# A helical minibinder against a LysR substrate-binding domain

The target is a LysR substrate-binding domain-containing protein from an unclassified Mesorhizobium, and the chain shown may be a single domain of it.

Target sequence: MQHRIDVGISPSRVKRAELAYLHLFTEIHRPYCGRPHRLFGKSIADPEDLAKEAFVLTGADEGDELTQFRLEHGFGRNIAGMSDHLEEAKRLAILGVGLCFLPEGYAQTDVEAGRLWPLIAGGEVPRNDIFIVTDPQSPEHIARDLFIAEIVERTQLVVRNALI

Starting binder, 82 residues: SKVKEYLDQMEKLAEEVDDPEAKKEFLEFFEEAKKNIDLLQAEQSELVYMVIQITLQLAGKPELAKKLVRLFFDLMEELNSN

Here is the predicted structure of the unmutated complex.
Amino acid sequence: MQHRIDVGISPSRVKRAELAYLHLFTEIHRPYCGRPHRLFGKSIADPEDLAKEAFVLTGADEGDELTQFRLEHGFGRNIAGMSDHLEEAKRLAILGVGLCFLPEGYAQTDVEAGRLWPLIAGGEVPRNDIFIVTDPQSPEHIARDLFIAEIVERTQLVVRNALI
Amino acid sequence: SKVKEYLDQMEKLAEEVDDPEAKKEFLEFFEEAKKNIDLLQAEQSELVYMVIQITLQLAGKPELAKKLVRLFFDLMEELNSN
């Protein structure tokens, strides 16, 4: 019988009971604008104030959680641009073409350089959870077992340091 | 630059993979990641996928596979430490 191991962006809303999910990290996306944009430097308290703005869409790099978040809040009804290449979409946002959802870590260098401005600094933002997904009935999961062992070791170290 | 150091060490472990086509793919991934470390932040699921594939290719060398997984978590901690 073949053994399967996979990496999945599992929808946080639906998990299959027969599969084991090992959470690795969460990817946070925020809308950004570039310096030429009228909202640069402004504190936006209500995310609904962004729904009327023109957006640059990231096409193939947009995950299901971001797509659902945009549709639920009406973001991206006005599309000023689209690129299937994340670097190009970010560049359009930097130039002030429109707002763009970008992974927070990816955008950080440009925020520090003053090229991008985060528009929803707090509150609810889209999240993608990244999992290793395995069949627990499989007898051999060397990669999963190594990942689990390392997570356990690091979790125990963090708890010990917090108690000191 | 700590990110680049971790990527260099992971790349060195990928060189121990016996399958030449798999090894080539892994080495190309690390070479591209070192050219644009910011983009690695946007491709974290691809990083996880590659680490899993290398780990499986190193199943016959478990000390190397364990070191690779450890380096992956060190890399992720550094990427997320801002």

The site on the target combines nonpolar strand residues (V7, L24, F25, I132) with a helical stretch carrying A143, L146, F147 and the charged E150, E153 and R154. Target G105, Y106 and T109 form a further patch. The binder faces the site mainly with helices 3 and 4.

All structures and binding effects here are predictions, and nothing has been measured. Each trial edits the template, the best design up to that point, and is compared with it.

## The Y106 patch and the charged helix

Trial 1 combines A42V and A59I. Binder A42, in helix 3, rests on target Y106, while the loop residue A59 grazes target I142. The variant is a far poorer predicted binder, with no reliable placement on the target. Crowding is possible, but either larger side chain could be responsible.

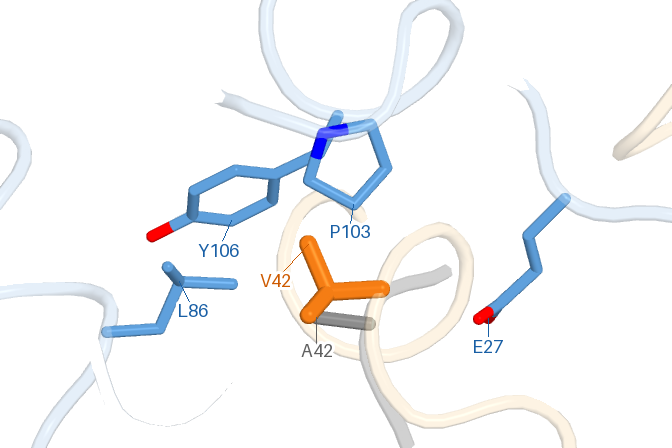
A42V near target L86, P103 and Y106, with the old side chain gray, the new one orange and target residues blue. Only one of the repeated predictions is pictured each time, with dashes for its possible hydrogen bonds; a bond that most other predictions lack is treated as absent in the text.

Trial 2 makes Q44I in helix 3 and K66W in helix 4, where the old residues touch target F25 and L146, respectively. The pair is predicted to bind worse. Both new residues keep those partners, but binder V48 trades target V7 and F25 for I9, and binder I52 leaves target I132. Shifted packing along helix 3 may be the cost.

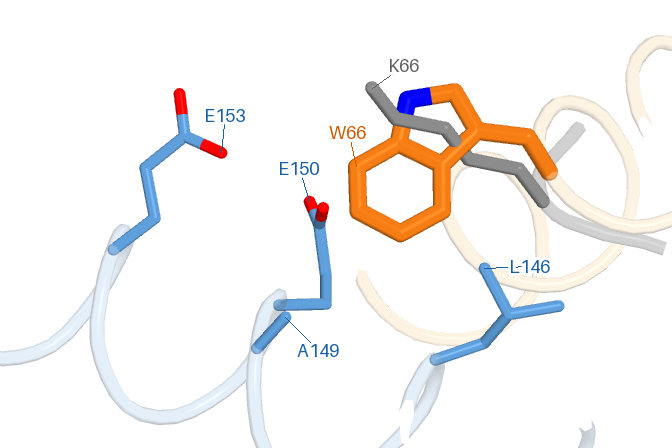
K66W beside target L146 and E150.

Trial 3 puts R70E and F73E into helix 4. Binder R70 forms salt bridges with target E150 and E153, and F73 lies against target F147, E150, I151 and R154. Together the edits are predicted to be very harmful. No dependable complex emerges, plausibly because the glutamates repel the target's acids and remove aromatic packing.

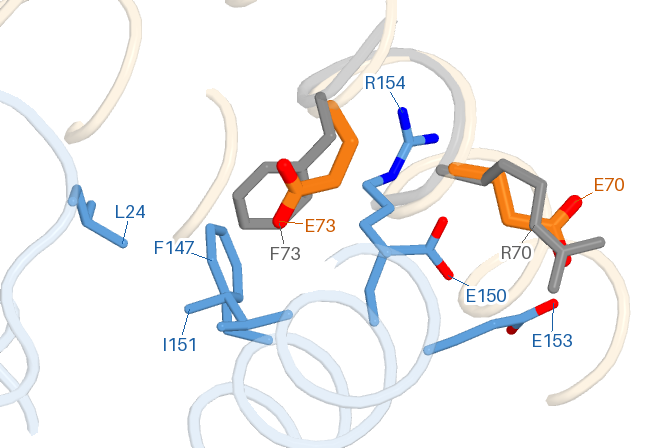
R70E and F73E laid onto the template's pose, with target F147, E150, E153 and R154.

Trial 4 tests R70N alone, replacing the arginine that pairs with target E150 and E153. This design is predicted to bind far worse, and its position is uncertain. Asparagine is short and neutral, so the loss of the salt bridges is a likely cause.

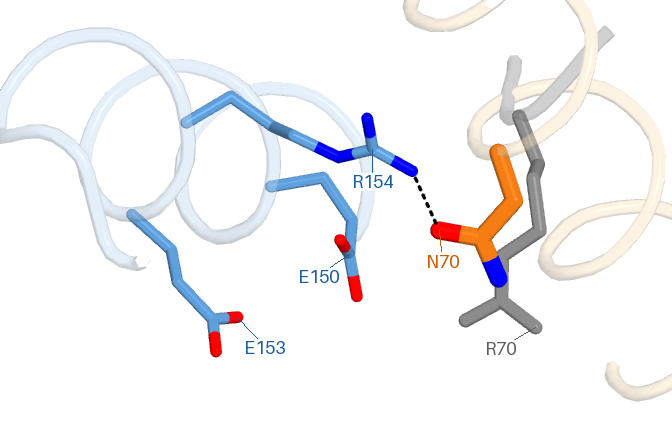
R70N with target E150, E153 and R154.

Trial 5 applies A42K to the alanine against target Y106. The result is a much poorer predicted binder with no convincing bound arrangement. Lysine's bulk or charge probably fits badly where a methyl group meets the ring.

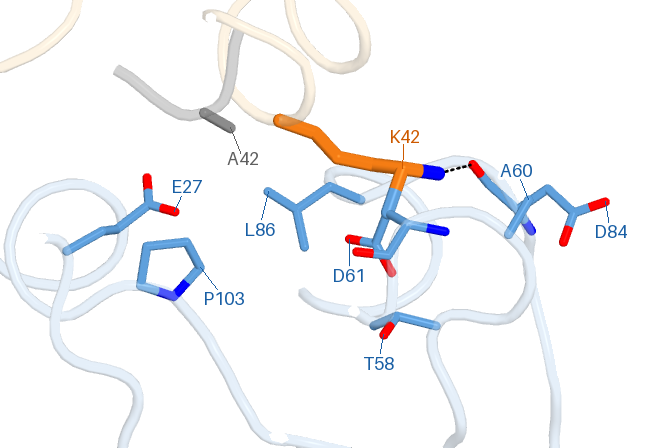
A42K among target E27, D84, L86 and P103.

Trial 6 pairs L56E with R70K. Binder L56, in helix 3, touches target A143, and R70 bridges to target E150 and E153. The variant is predicted to bind better and becomes the template. K70 keeps the salt bridges, as suits a long, positive side chain, and E56 adds a hydrogen bond to the backbone of target A143. That bond may help, although neither edit is tested alone.

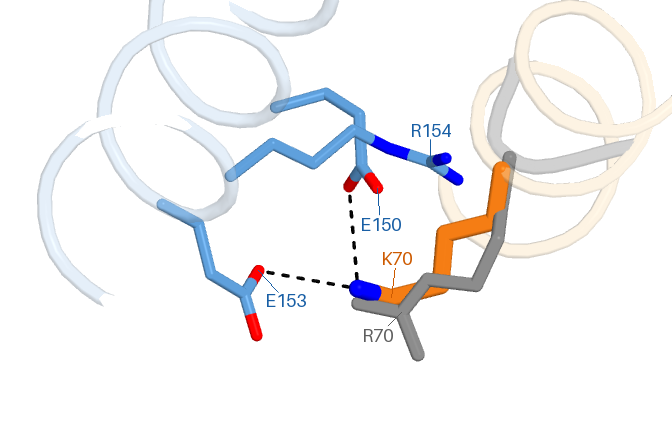
R70K facing target E150, E153 and R154.

## Around target F25 and F147

Trial 7 makes Q44L, at the glutamine lying on target F25. The edit is predicted to be helpful and is carried forward. Leucine meets the same ring, and its nonpolar surface probably suits it better. Isoleucine is also nonpolar, so the loss in trial 2 may reflect its different branching or the accompanying K66W.

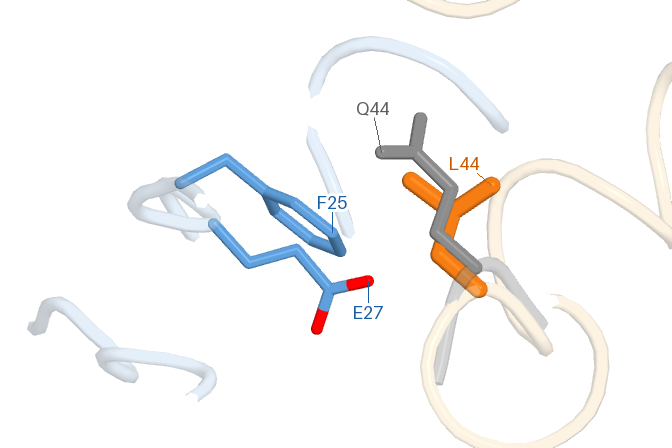
Q44L beside target F25 and E27.

Trial 8 combines D38Y and F73L. Binder D38, in helix 3, touches target Y106 and hydrogen-bonds to T109, while F73's partners include target F147. This is a far poorer predicted binder. Y38 merely rests on target T109, and L73 no longer reaches F147. Either the lost hydrogen bond or the reduced aromatic packing could matter.

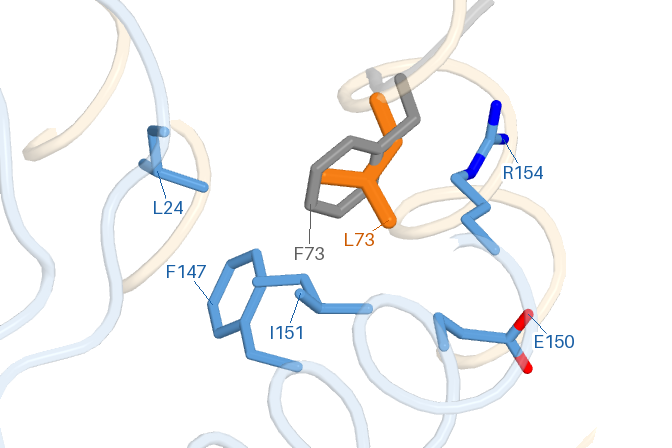
F73L with target F147, I151 and R154.

Trial 9 changes helix 3 with Y49L and T55W. Binder Y49 brushes target V7, and T55 sits on target A143. The design is predicted to bind much worse. L49 reaches target I9 and W55 spreads over target A143, R144 and F147, but binder V51 and I52 lose target F147 and I132, respectively. The bulky tryptophan may displace its neighbours.

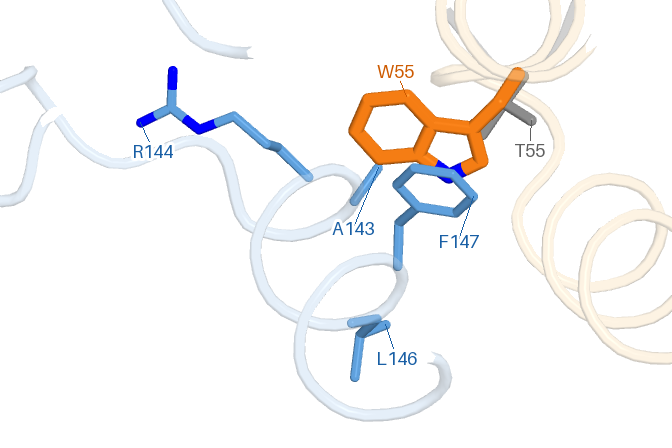
T55W against target A143, R144 and F147.

Trial 10 introduces M76F at a helix 4 methionine touching target F25. The edit is predicted to be harmless, but brings no clear gain and is not kept. Phenylalanine also touches F25, suggesting that either nonpolar side chain serves.

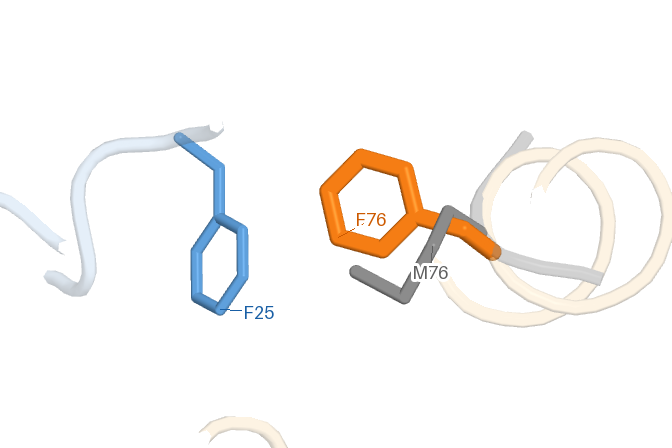
M76F next to target F25.

Trial 11 joins A42L and T55Y, at residues contacting target Y106 and A143, respectively. The variant is predicted to bind far worse and cannot be placed with confidence. Both edits add bulk, so crowding again seems likely, though their effects cannot be separated.

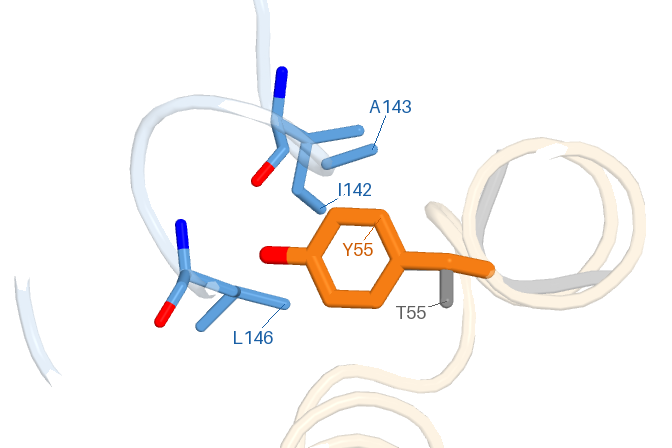
T55Y laid onto the template's pose, near target I142, A143 and L146.

Trial 12 makes V69I and F72K in helix 4. Both old residues touch target F147, and V69 also meets target L146 and E150. A much poorer predicted binder results. The new residues keep those partners, but helix 3 loses contact with target I9, L24 and I132. Placing a charge against F147 may be the larger problem.

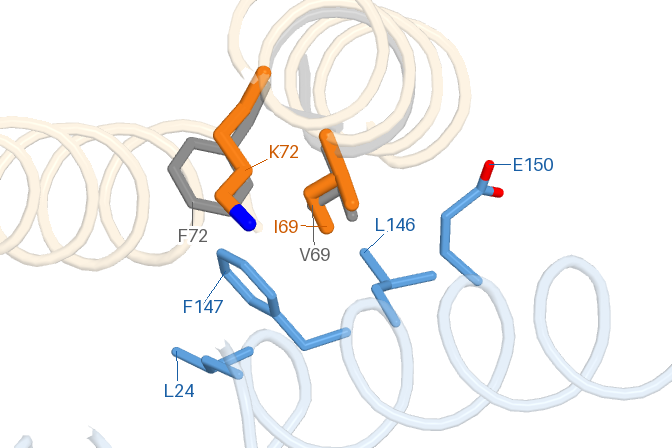
V69I and F72K around target L146, F147 and E150.

Trial 13 combines A65D and F72Y. Binder A65, in helix 4, only skims target L146, and F72 lies on target F147. The combination is predicted to be very harmful, leaving no trustworthy bound structure. Both edits bring polar groups toward nonpolar surface, where shedding water is probably costly.

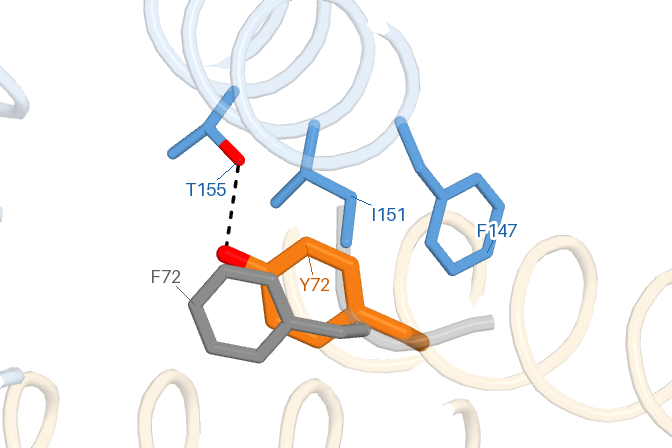
F72Y near target F147, I151 and T155.

## Around target I5 and along the charged helix

Trial 14 makes Q53R at a helix 3 position with no lasting target contact. Predicted binding is essentially unchanged, and the template stays. Arginine finds no steady partner either. Binder E56 loses its hydrogen bond to target A143, which suggests that this bond is dispensable.

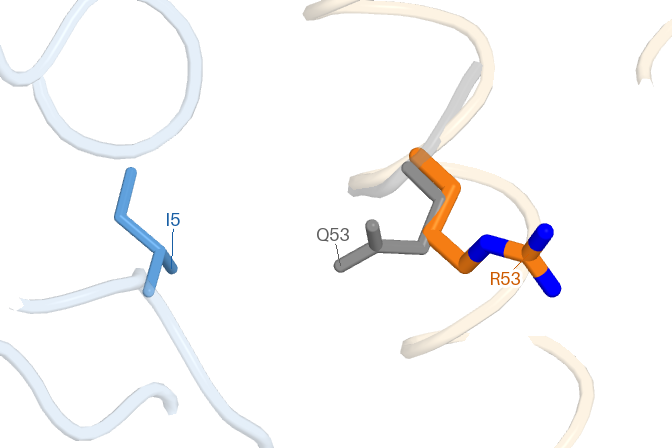
Q53R with target I5.

Trial 15 pairs Q41K and I52L in helix 3. Binder Q41 touches target G105 and hydrogen-bonds to its backbone, while I52 sits among target I5, I132 and F147. The variant is a better predicted binder, and both edits enter the template. K41 gives up the hydrogen bond but lies along target G105 and Y106, and L52 keeps isoleucine's partners. A closer fit at either position could explain the gain.

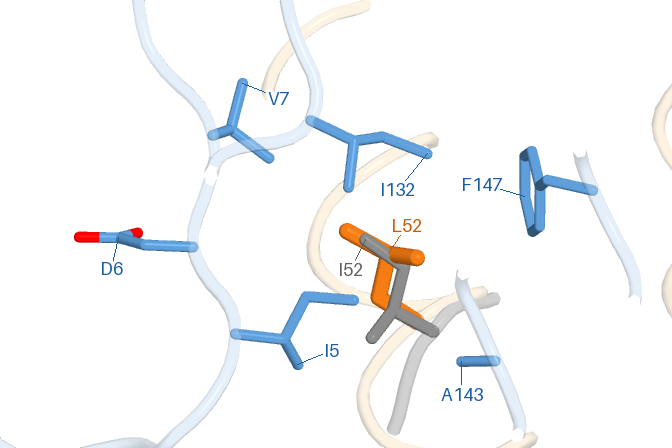
I52L among target I5, I132 and F147.

Trial 16 tries E56I and K70W. Binder E56 touches target A143, and K70 pairs with target E150 and E153. The design is predicted to bind far worse. I56 moves to target I5, which binder L52 loses. W70 hydrogen-bonds to target E150 but cannot form salt bridges, again pointing to a need for positive charge here.

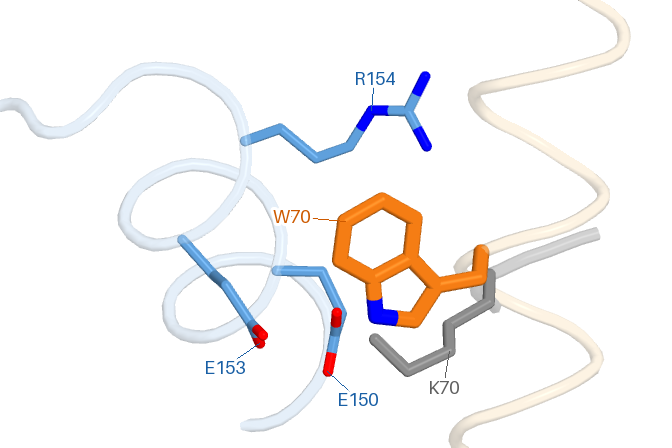
K70W beside target E150, E153 and R154.

Trial 17 makes V69Y and E77W. Binder V69 contacts target L146, F147 and E150, and E77, further along helix 4, forms a salt bridge with target R154. These edits are predicted to be very harmful. Y69 adds a hydrogen bond to the backbone of target A143, but W77 has no stable partner, and binder V51 and L52 lose target F147 and I132, respectively. The losses probably outweigh the new bond.

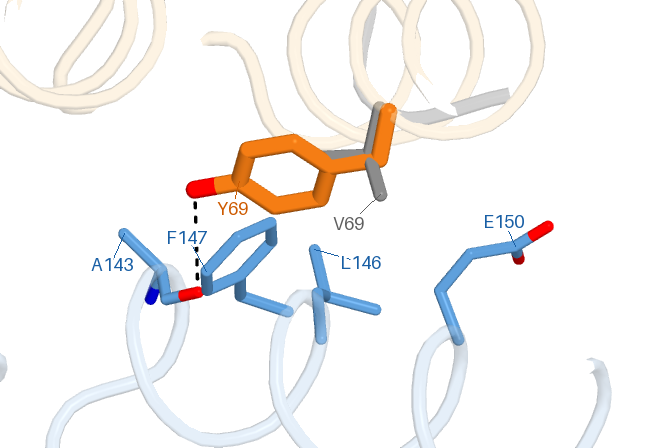
V69Y with target A143, L146, F147 and E150.

Trial 18 combines F72M and E77D, at residues engaging target F147 and R154, respectively. It yields a far poorer predicted binder. M72 still touches F147 and D77 keeps the salt bridge, so these contacts do not explain the drop. It may stem from shifts in helix 3, which loses contacts including that of binder L52 with target I132.

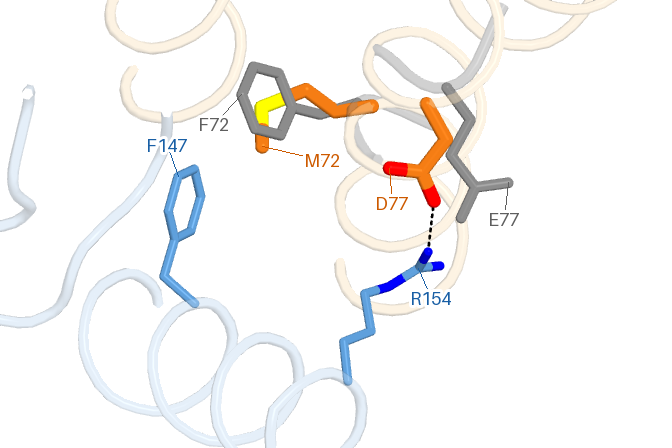
F72M and E77D with target F147 and R154.

## The whole interface

The best design comes from trial 15 and carries Q41K, Q44L, I52L, L56E and R70K. It is predicted to bind far better than the start, and its interface is modelled with confidence.

Final binder: SKVKEYLDQMEKLAEEVDDPEAKKEFLEFFEEAKKNIDLLKAELSELVYMVLQITEQLAGKPELAKKLVKLFFDLMEELNSN

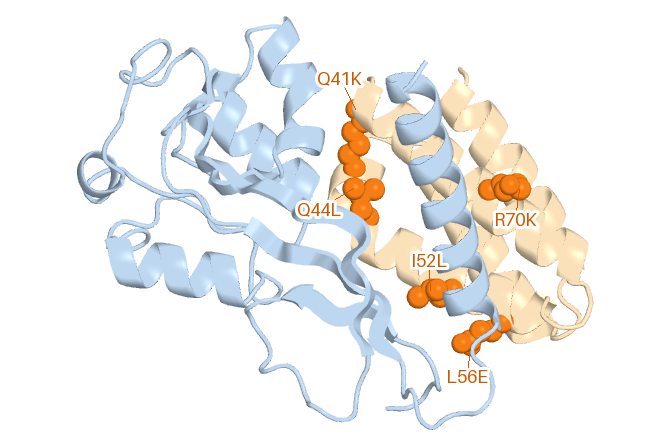
The final complex, with the target pale blue, the binder pale orange and side chains that differ from the start as orange spheres.

The predictions favor a nonpolar centre, with binder L44 on target F25 and binder L52 among target I5, I132 and F147. Loss of the I132 contact recurs in poorer predicted binders. Binder V48, V51, V69, F72 and F73 complete this surface, and position 76 accepts methionine or phenylalanine.

Around that centre, they favor lysine or arginine at binder position 70 for target E150 and E153, and alanine at 42 against target Y106. The best design also keeps binder D38 bonded to target T109, and binder D74 and E77 paired with target R154.

The clearest things to avoid are losing the positive charge at binder position 70 and enlarging 42. On the evidence of paired edits only, the predictions also disfavor large aromatics at 55 and replacing the phenylalanines at 72 and 73.